# Substitutions in a minibinder against an ABM domain protein

The target is an ABM domain-containing protein from the Bacteroidota/Chlorobiota group. Its binding site combines strands bearing aromatic and aliphatic side chains with neighbouring helices rich in acidic residues.

Target sequence: MRKFLFEITYSINPKMRDEYLGVINQMKEIINAREGIQYSVFESDKSKNNFTEIFLCDSEEVYDKLEEEEHERLNPLNERIVMEFAIQKKTFYTTKHEV

Starting binder sequence: SLLFRLLKLLGRGPLYDYVKSSVEEFKRKVENADRDEFLRLMEEQLEKVKERIIKYASSFDDGDSSDAYFIYRRLKRLLRRYMRERFDDA

Co-folded model of the target and the binder:
């Protein structure tokens, strides 16, 4: 199986930084408890309050299962990211497979 | 779901609403379908959604057709997963 990498980048409201980081800590706890996935979040050196969420999965199927899930704990956290924290109208993402 | 979060983060609210309602419509249509009918309804729904996603992508000045293709592919994988989970009971 080839590993699968999903990355998504967006900026947040600077006034909400501490709350955002608190939500991210909860997401790390929940997602990293799952088998076959490593979840990390990095801040851009060039752009303060610009973050990339990284999902490194043992396979694309592992990511697909997380993607389709209506997860009781993750859903409200994801909603807060979209509704409270993210400020750029333009977000970008990439997908990659291990070679 | 992360697909719907992605659509919201990309600023694709109308597309998010459409994709969500299309999945709900499909789930109702296949409620009592056998494997052959499920597959037929899935292909029919995917073709309908493909046309709409392409039209959506072409209607925005800053629209990106690669996003339309990616969203369609993820939706296709989602529906195929529903089929496997329902009928792959060996």
């Amino acid at each position: 199986m080839r590993k699968f990498l999903f990355e998504i980048t967006y900026s947040i409201n600077p006034k909400m930084r501490d709350e955002y980081l608190g939500v991210i800590n909860q997401m790390k706890e929940i997602i990293n408890a799952r088998e076959g996935i490593q979840y990390s979040v990095f801040e851009s050196d060039k752009s303060k309050n610009n973050f990339t969420e990284i999902f490194l999965c043992d396979s694309e199927e592992v990511y697909d299962k997380l993607e389709e899930e209506e997860h009781e704990r993750l859903n409200p956290l994801n909603e807060r990211i979209v509704m409270e924290f993210a400020i750029q109208k333009k977000t970008f993402y990439t997908t990659k497979h291990e070679v | 779901s992360l697909l719907f979060r992605l659509l919201k983060l990309l600023g694709r609210g109308p597309l998010y609403d459409y994709v969500k309602s299309s999945v709900e419509e499909f789930k109702r249509k296949v409620e009592n379908a056998d494997r052959d009918e499920f597959l037929r309804l899935m292909e029919e729904q995917l073709e309908k959604v493909k046309e709409r996603i392409i039209k959506y992508a072409s209607s925005f000045d800053d629209g990106d057709s690669s996003d339309a293709y990616f969203i369609y592919r993820r939706l296709k994988r989602l529906l195929r997963r529903y089929m496997r989970e329902r009928f792959d009971d060996a």

The 90-residue binder met this site through helices 1 and 4. All structures and outcomes here were computed, not measured, and real binding may differ. Each mutant was made from the running best and compared with it.

## S1T and R5L

With S1T and R5L, the modelled interface deteriorated sharply. The binder's Ser1 had only grazed the target, whereas its Arg5 had formed a salt bridge with target Glu53 and a hydrogen bond to Asn78. Leucine can make neither, which suggests a cause, although the mutant gave no reliable pose to inspect.

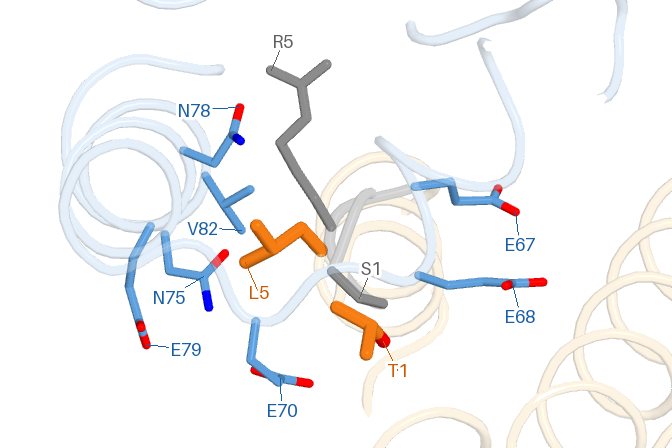
R5L and S1T near target Glu67, Asn78 and Val82, with old side chains gray, new ones orange and target residues blue. Throughout, dashed lines are the polar contacts of just the one model drawn; the text counts only contacts that most of the models share.

## S66D and A90S

S66D with A90S raised predicted affinity and became the running best. Binder position 66, in helix 4, only brushed target Tyr93 before and after, and loop position 90 made no lasting contact. The contacts do not explain the gain.

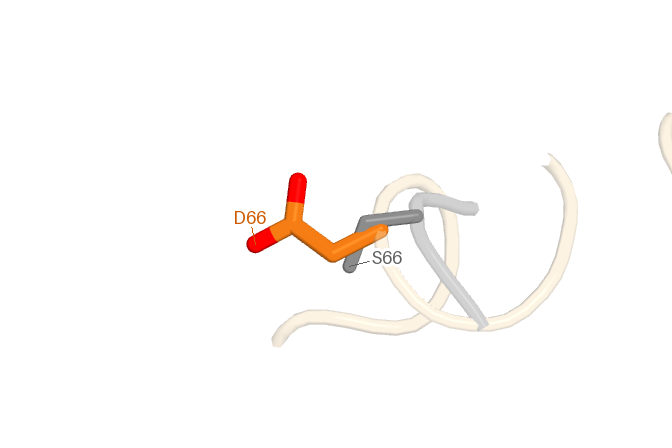
S66D, with no target residue close enough to be drawn.

## D66E and F70M

Predicted affinity fell steeply with D66E and F70M, and no dependable pose emerged. The binder's Asp66 was peripheral, but its Phe70 had rested against target Phe6, Tyr93 and Thr95. Flexible methionine may fit this aromatic surface less well than a flat ring, though neither substitution was tested alone.

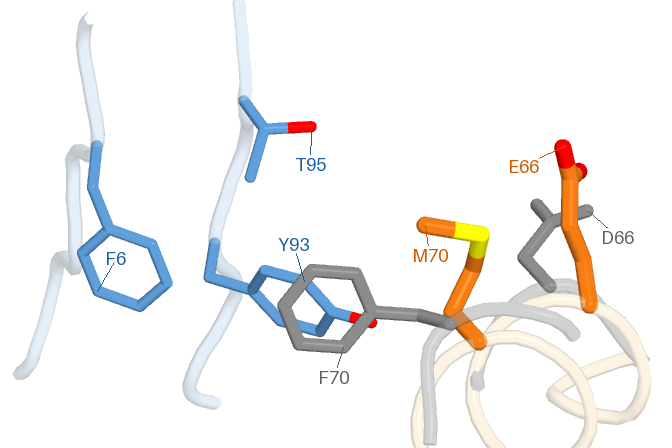
F70M and D66E, with target Phe6, Tyr93 and Thr95.

## Y72F and R81V

The mutant carrying Y72F and R81V was predicted to bind more tightly, and both were carried forward. Binder position 72 had no steady target contact with either ring. In helix 4, Val81 kept arginine's packing against target Asp64, Lys65 and Glu68 but gave up the salt bridge to Glu68. That bridge was evidently dispensable, but the gain cannot be assigned to either substitution.

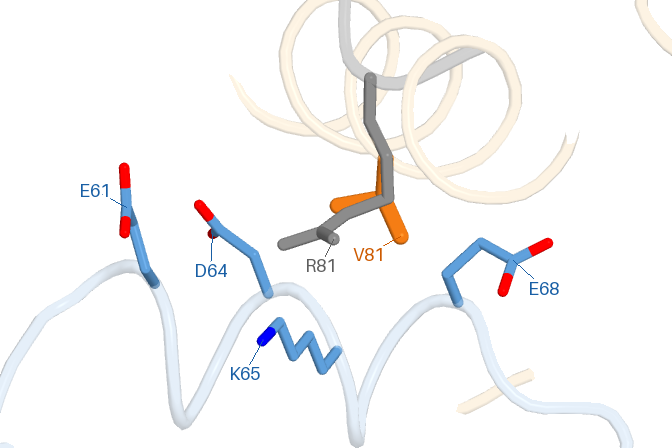
R81V beside target Asp64, Lys65 and Glu68.

## L9H and R77N

L9H and R77N brought a large decrease in predicted affinity. The binder's His9 still lay against target Ile8, Tyr10 and Val82, but put a polar ring in leucine's largely hydrophobic niche. Its Asn77 offered a hydrogen bond to target Glu60 where arginine had made salt bridges to Glu60 and Asp64. Either change could have been costly.

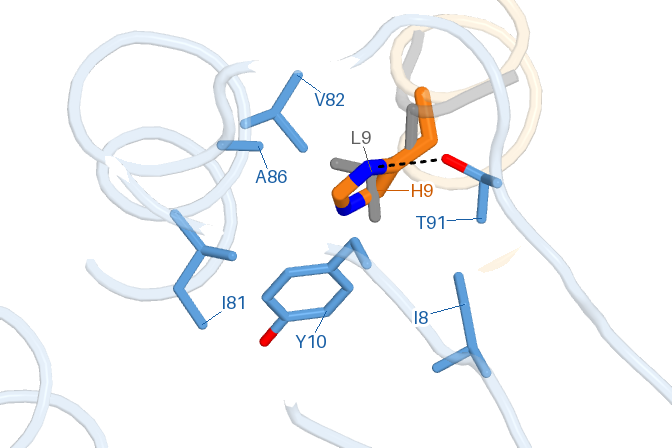
L9H among target Ile8, Tyr10, Val82 and Thr91.

## L3A and R5H

The L3A and R5H mutant was predicted to bind far more weakly, and could not be placed with confidence. In binder helix 1, alanine shortened a side chain that had leaned on target Glu67. Histidine, shorter than arginine and mostly neutral, would probably struggle to keep the bridge to target Glu53.

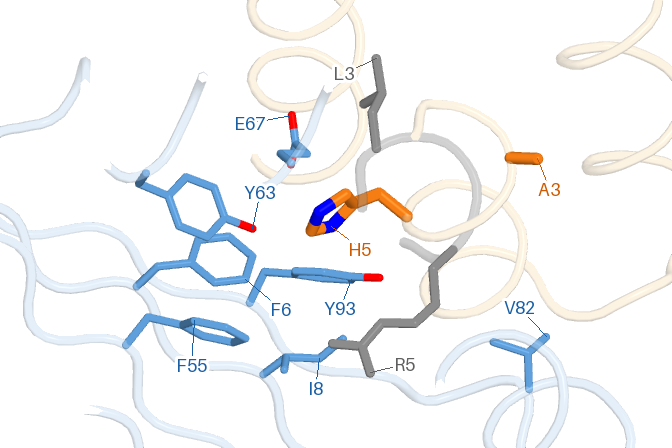
R5H and L3A, with target Phe55, Tyr63, Glu67 and Val82.

## R5M and R77Y

Combining R5M with R77Y made the modelled interface deteriorate severely, leaving the pose uncertain. Both binder arginines had paired with target acids, Arg5 with Glu53 and Arg77 with Glu60 and Asp64. Methionine and tyrosine supply bulk without positive charge, so lost charge pairing is a plausible cause.

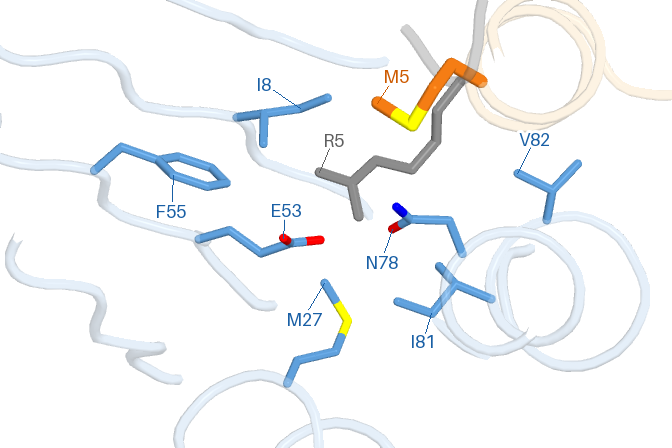
R5M near target Glu53, Phe55, Asn78 and Val82.

## R74Y and E85R

Predicted affinity dropped sharply with R74Y and E85R, and no trustworthy pose remained. The binder's Arg74 had bridged target Glu60, Asp64 and Glu67 while lying against Tyr63, and tyrosine cannot replace those ionic contacts. E85R removed a negative charge near target Glu68, but the pairing obscured its own effect.

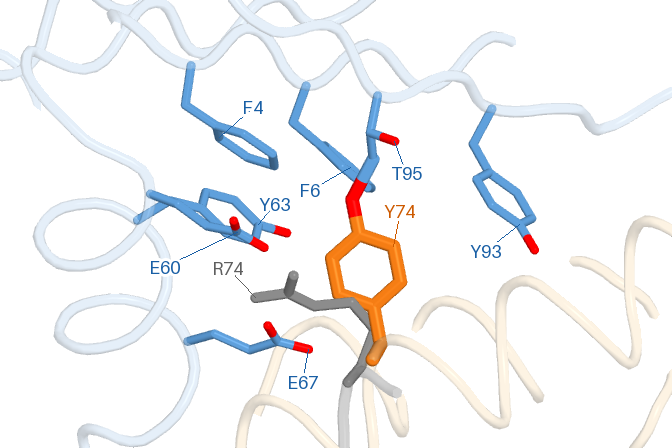
R74Y near target Glu60, Tyr63 and Glu67.

## L2I

L2I lowered predicted affinity. The binder's Leu2 had nestled against target Phe55, Tyr63, Leu66 and Glu67, with a backbone hydrogen bond to Glu67. Ile2 kept the hydrophobic partners but lost Glu67, whose backbone bond passed to binder Leu3. Isoleucine branches closer to the backbone, which may have shifted the start of helix 1.

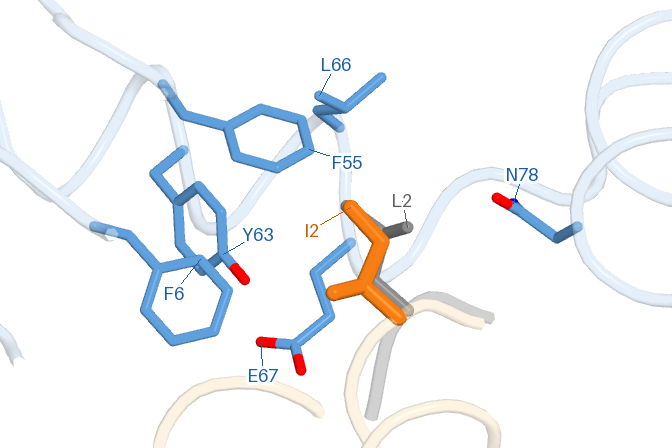
L2I beside target Phe55, Tyr63, Leu66 and Glu67.

## K8Q

K8Q caused a large fall in predicted affinity. In binder helix 1, Gln8 retained lysine's packing on target Val82 but lost its salt bridge to Glu79. That was the only evident change, though one bridge is a thin explanation for so large an effect.

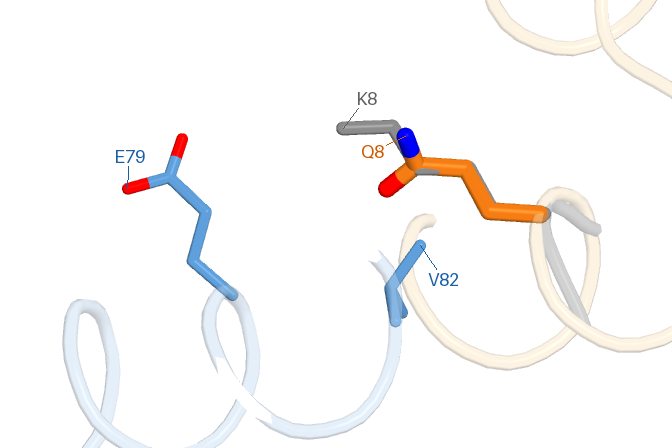
K8Q beside target Glu79 and Val82.

## D67V and R74H

With D67V and R74H, the binder was predicted to bind much more weakly and had no credible pose. Valine cannot make the hydrogen bond from binder Asp67 to target Tyr93. Histidine lacks the reach and steady charge with which binder Arg74 had engaged target Glu60, Asp64 and Glu67. Both losses may have contributed.

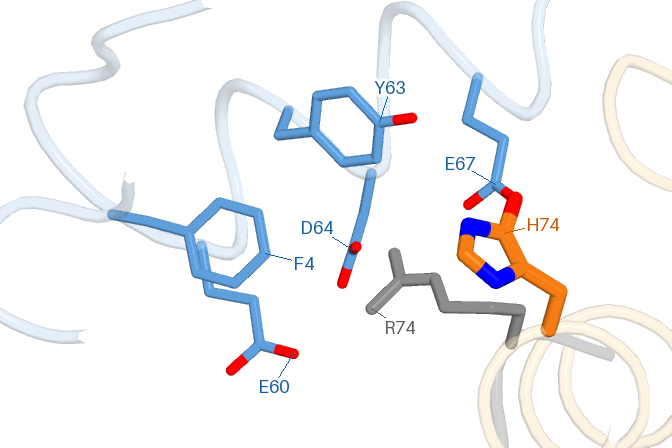
R74H near target Glu60, Tyr63, Asp64 and Glu67.

## D67L

The modelled interface deteriorated greatly with D67L alone. The binder's Leu67 still touched target Tyr93, but aspartate's hydrogen bond was gone. Helix 1 also lost contacts, including that of binder Leu2 with target Phe55. The polar link to Tyr93 may therefore help to seat the whole binder.

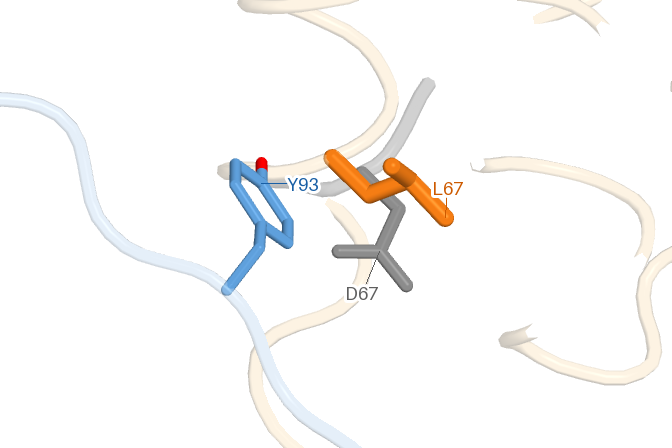
D67L beside target Tyr93.

## E85K

Predicted affinity increased with E85K, which joined the running best. In binder helix 4, Glu85 had sat close to the like-charged target Glu68, and Lys85 formed a salt bridge with it instead. Turning repulsion into attraction probably explains the gain, which came even as binder Val81 lost touch with target Lys65.

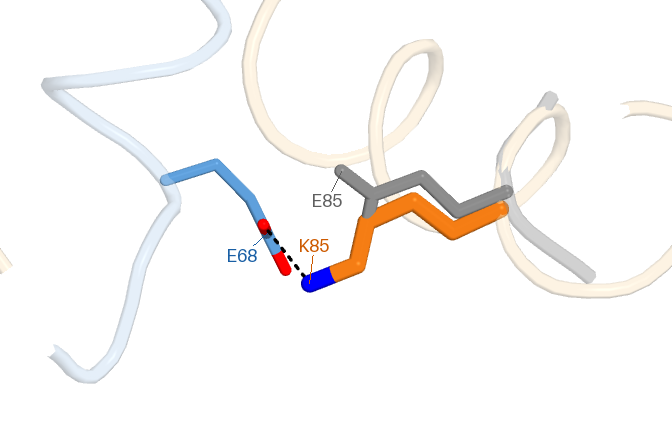
E85K beside target Glu68.

## L2I and R84K

The mutant with L2I and R84K was predicted to bind more weakly. Binder position 84 had no persistent target contact as arginine or lysine. Ile2 again lost leucine's packing and backbone bond with target Glu67, making it the likelier cause.

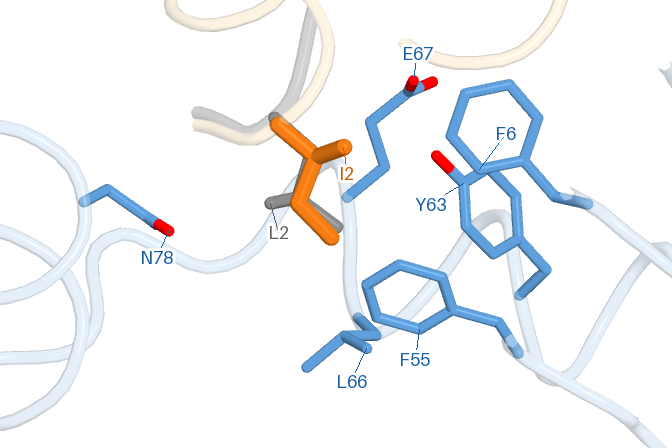
L2I with target Phe55, Tyr63, Leu66 and Glu67.

## L2I with Lys85 present

On its own in the Lys85 binder, L2I also decreased predicted affinity. This time Ile2 kept all of leucine's packing partners, yet the backbone bond to target Glu67 still disappeared. As before, binder Leu9 lost contact with target Ile8, and binder Arg74 stopped packing on Glu67, suggesting that the disturbance spread.

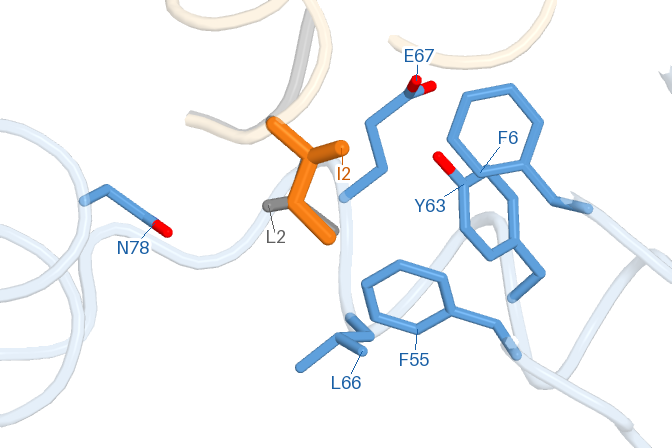
L2I among target Phe6, Phe55, Tyr63 and Glu67.

## L2I and K8Q

Predicted affinity fell when L2I was paired with K8Q. The binder's Ile2 lost hold of target Glu67, and its Gln8 lost the bridge to target Glu79. The decline resembled that of L2I alone, with no clear added cost from glutamine.

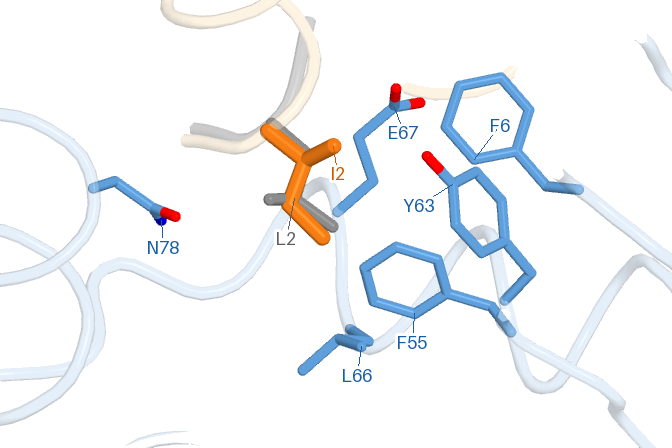
L2I near target Phe55, Leu66, Glu67 and Asn78.

## K8Q with Lys85 present

K8Q alone now left predicted affinity essentially unchanged, and the running best stood. The binder's Gln8 again kept target Val82 and lost Glu79, so the contacts do not explain the contrast with its earlier steep fall. Lys85 may have compensated, or the predictions may simply vary.

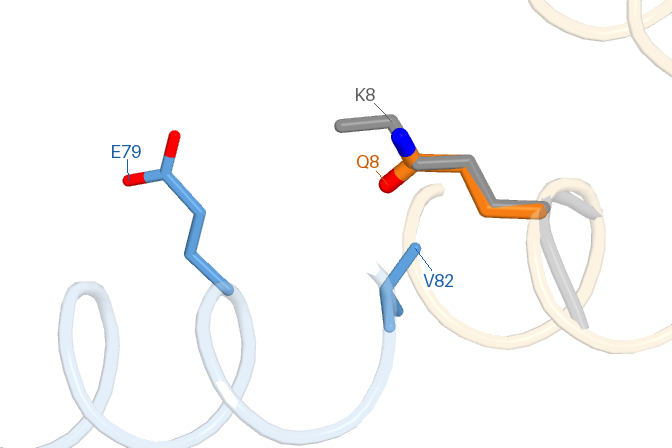
K8Q with target Glu79 and Val82.

## The resulting design

The best design overall carried S66D, Y72F, R81V, E85K and A90S. It had a confidently modelled interface and was predicted to bind far more tightly than the starting binder.

Final binder sequence: SLLFRLLKLLGRGPLYDYVKSSVEEFKRKVENADRDEFLRLMEEQLEKVKERIIKYASSFDDGDSDDAYFIFRRLKRLLRVYMRKRFDDS

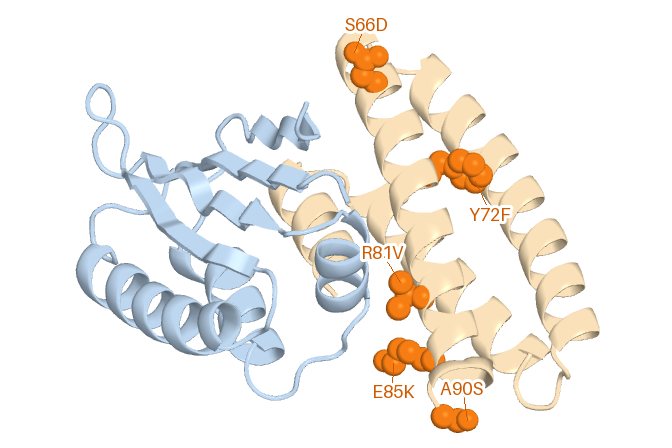
The final complex, with the target pale blue, the binder pale orange and side chains that differ from the start as orange spheres.

## What this target wants from a binder

The predictions favor hydrophobic side chains over the target's strands. These were binder Leu2 against Phe55 and the adjoining helix, Leu9 against Ile8 and Tyr10, and Leu6, Leu10 and Phe70 around Tyr93. Shape mattered at position 2, where isoleucine consistently fared worse than leucine. Position 67 appears to need a hydrogen-bond partner for target Tyr93, such as aspartate, and hydrophobic replacements are best avoided there.

The predictions also favor long, positively charged side chains facing the target's acids: Arg5 at Glu53, Arg74 and Arg77 at the patch around Glu60 and Asp64, and Lys85 at Glu68. Every mutant replacing one of these arginines fared far worse, although each carried another substitution too. The value of binder Lys8 was less certain, and position 81 accepted a small, uncharged valine. Above all, the models argue against stripping positive charge from the acidic patch or placing an acid beside the target's Glu68.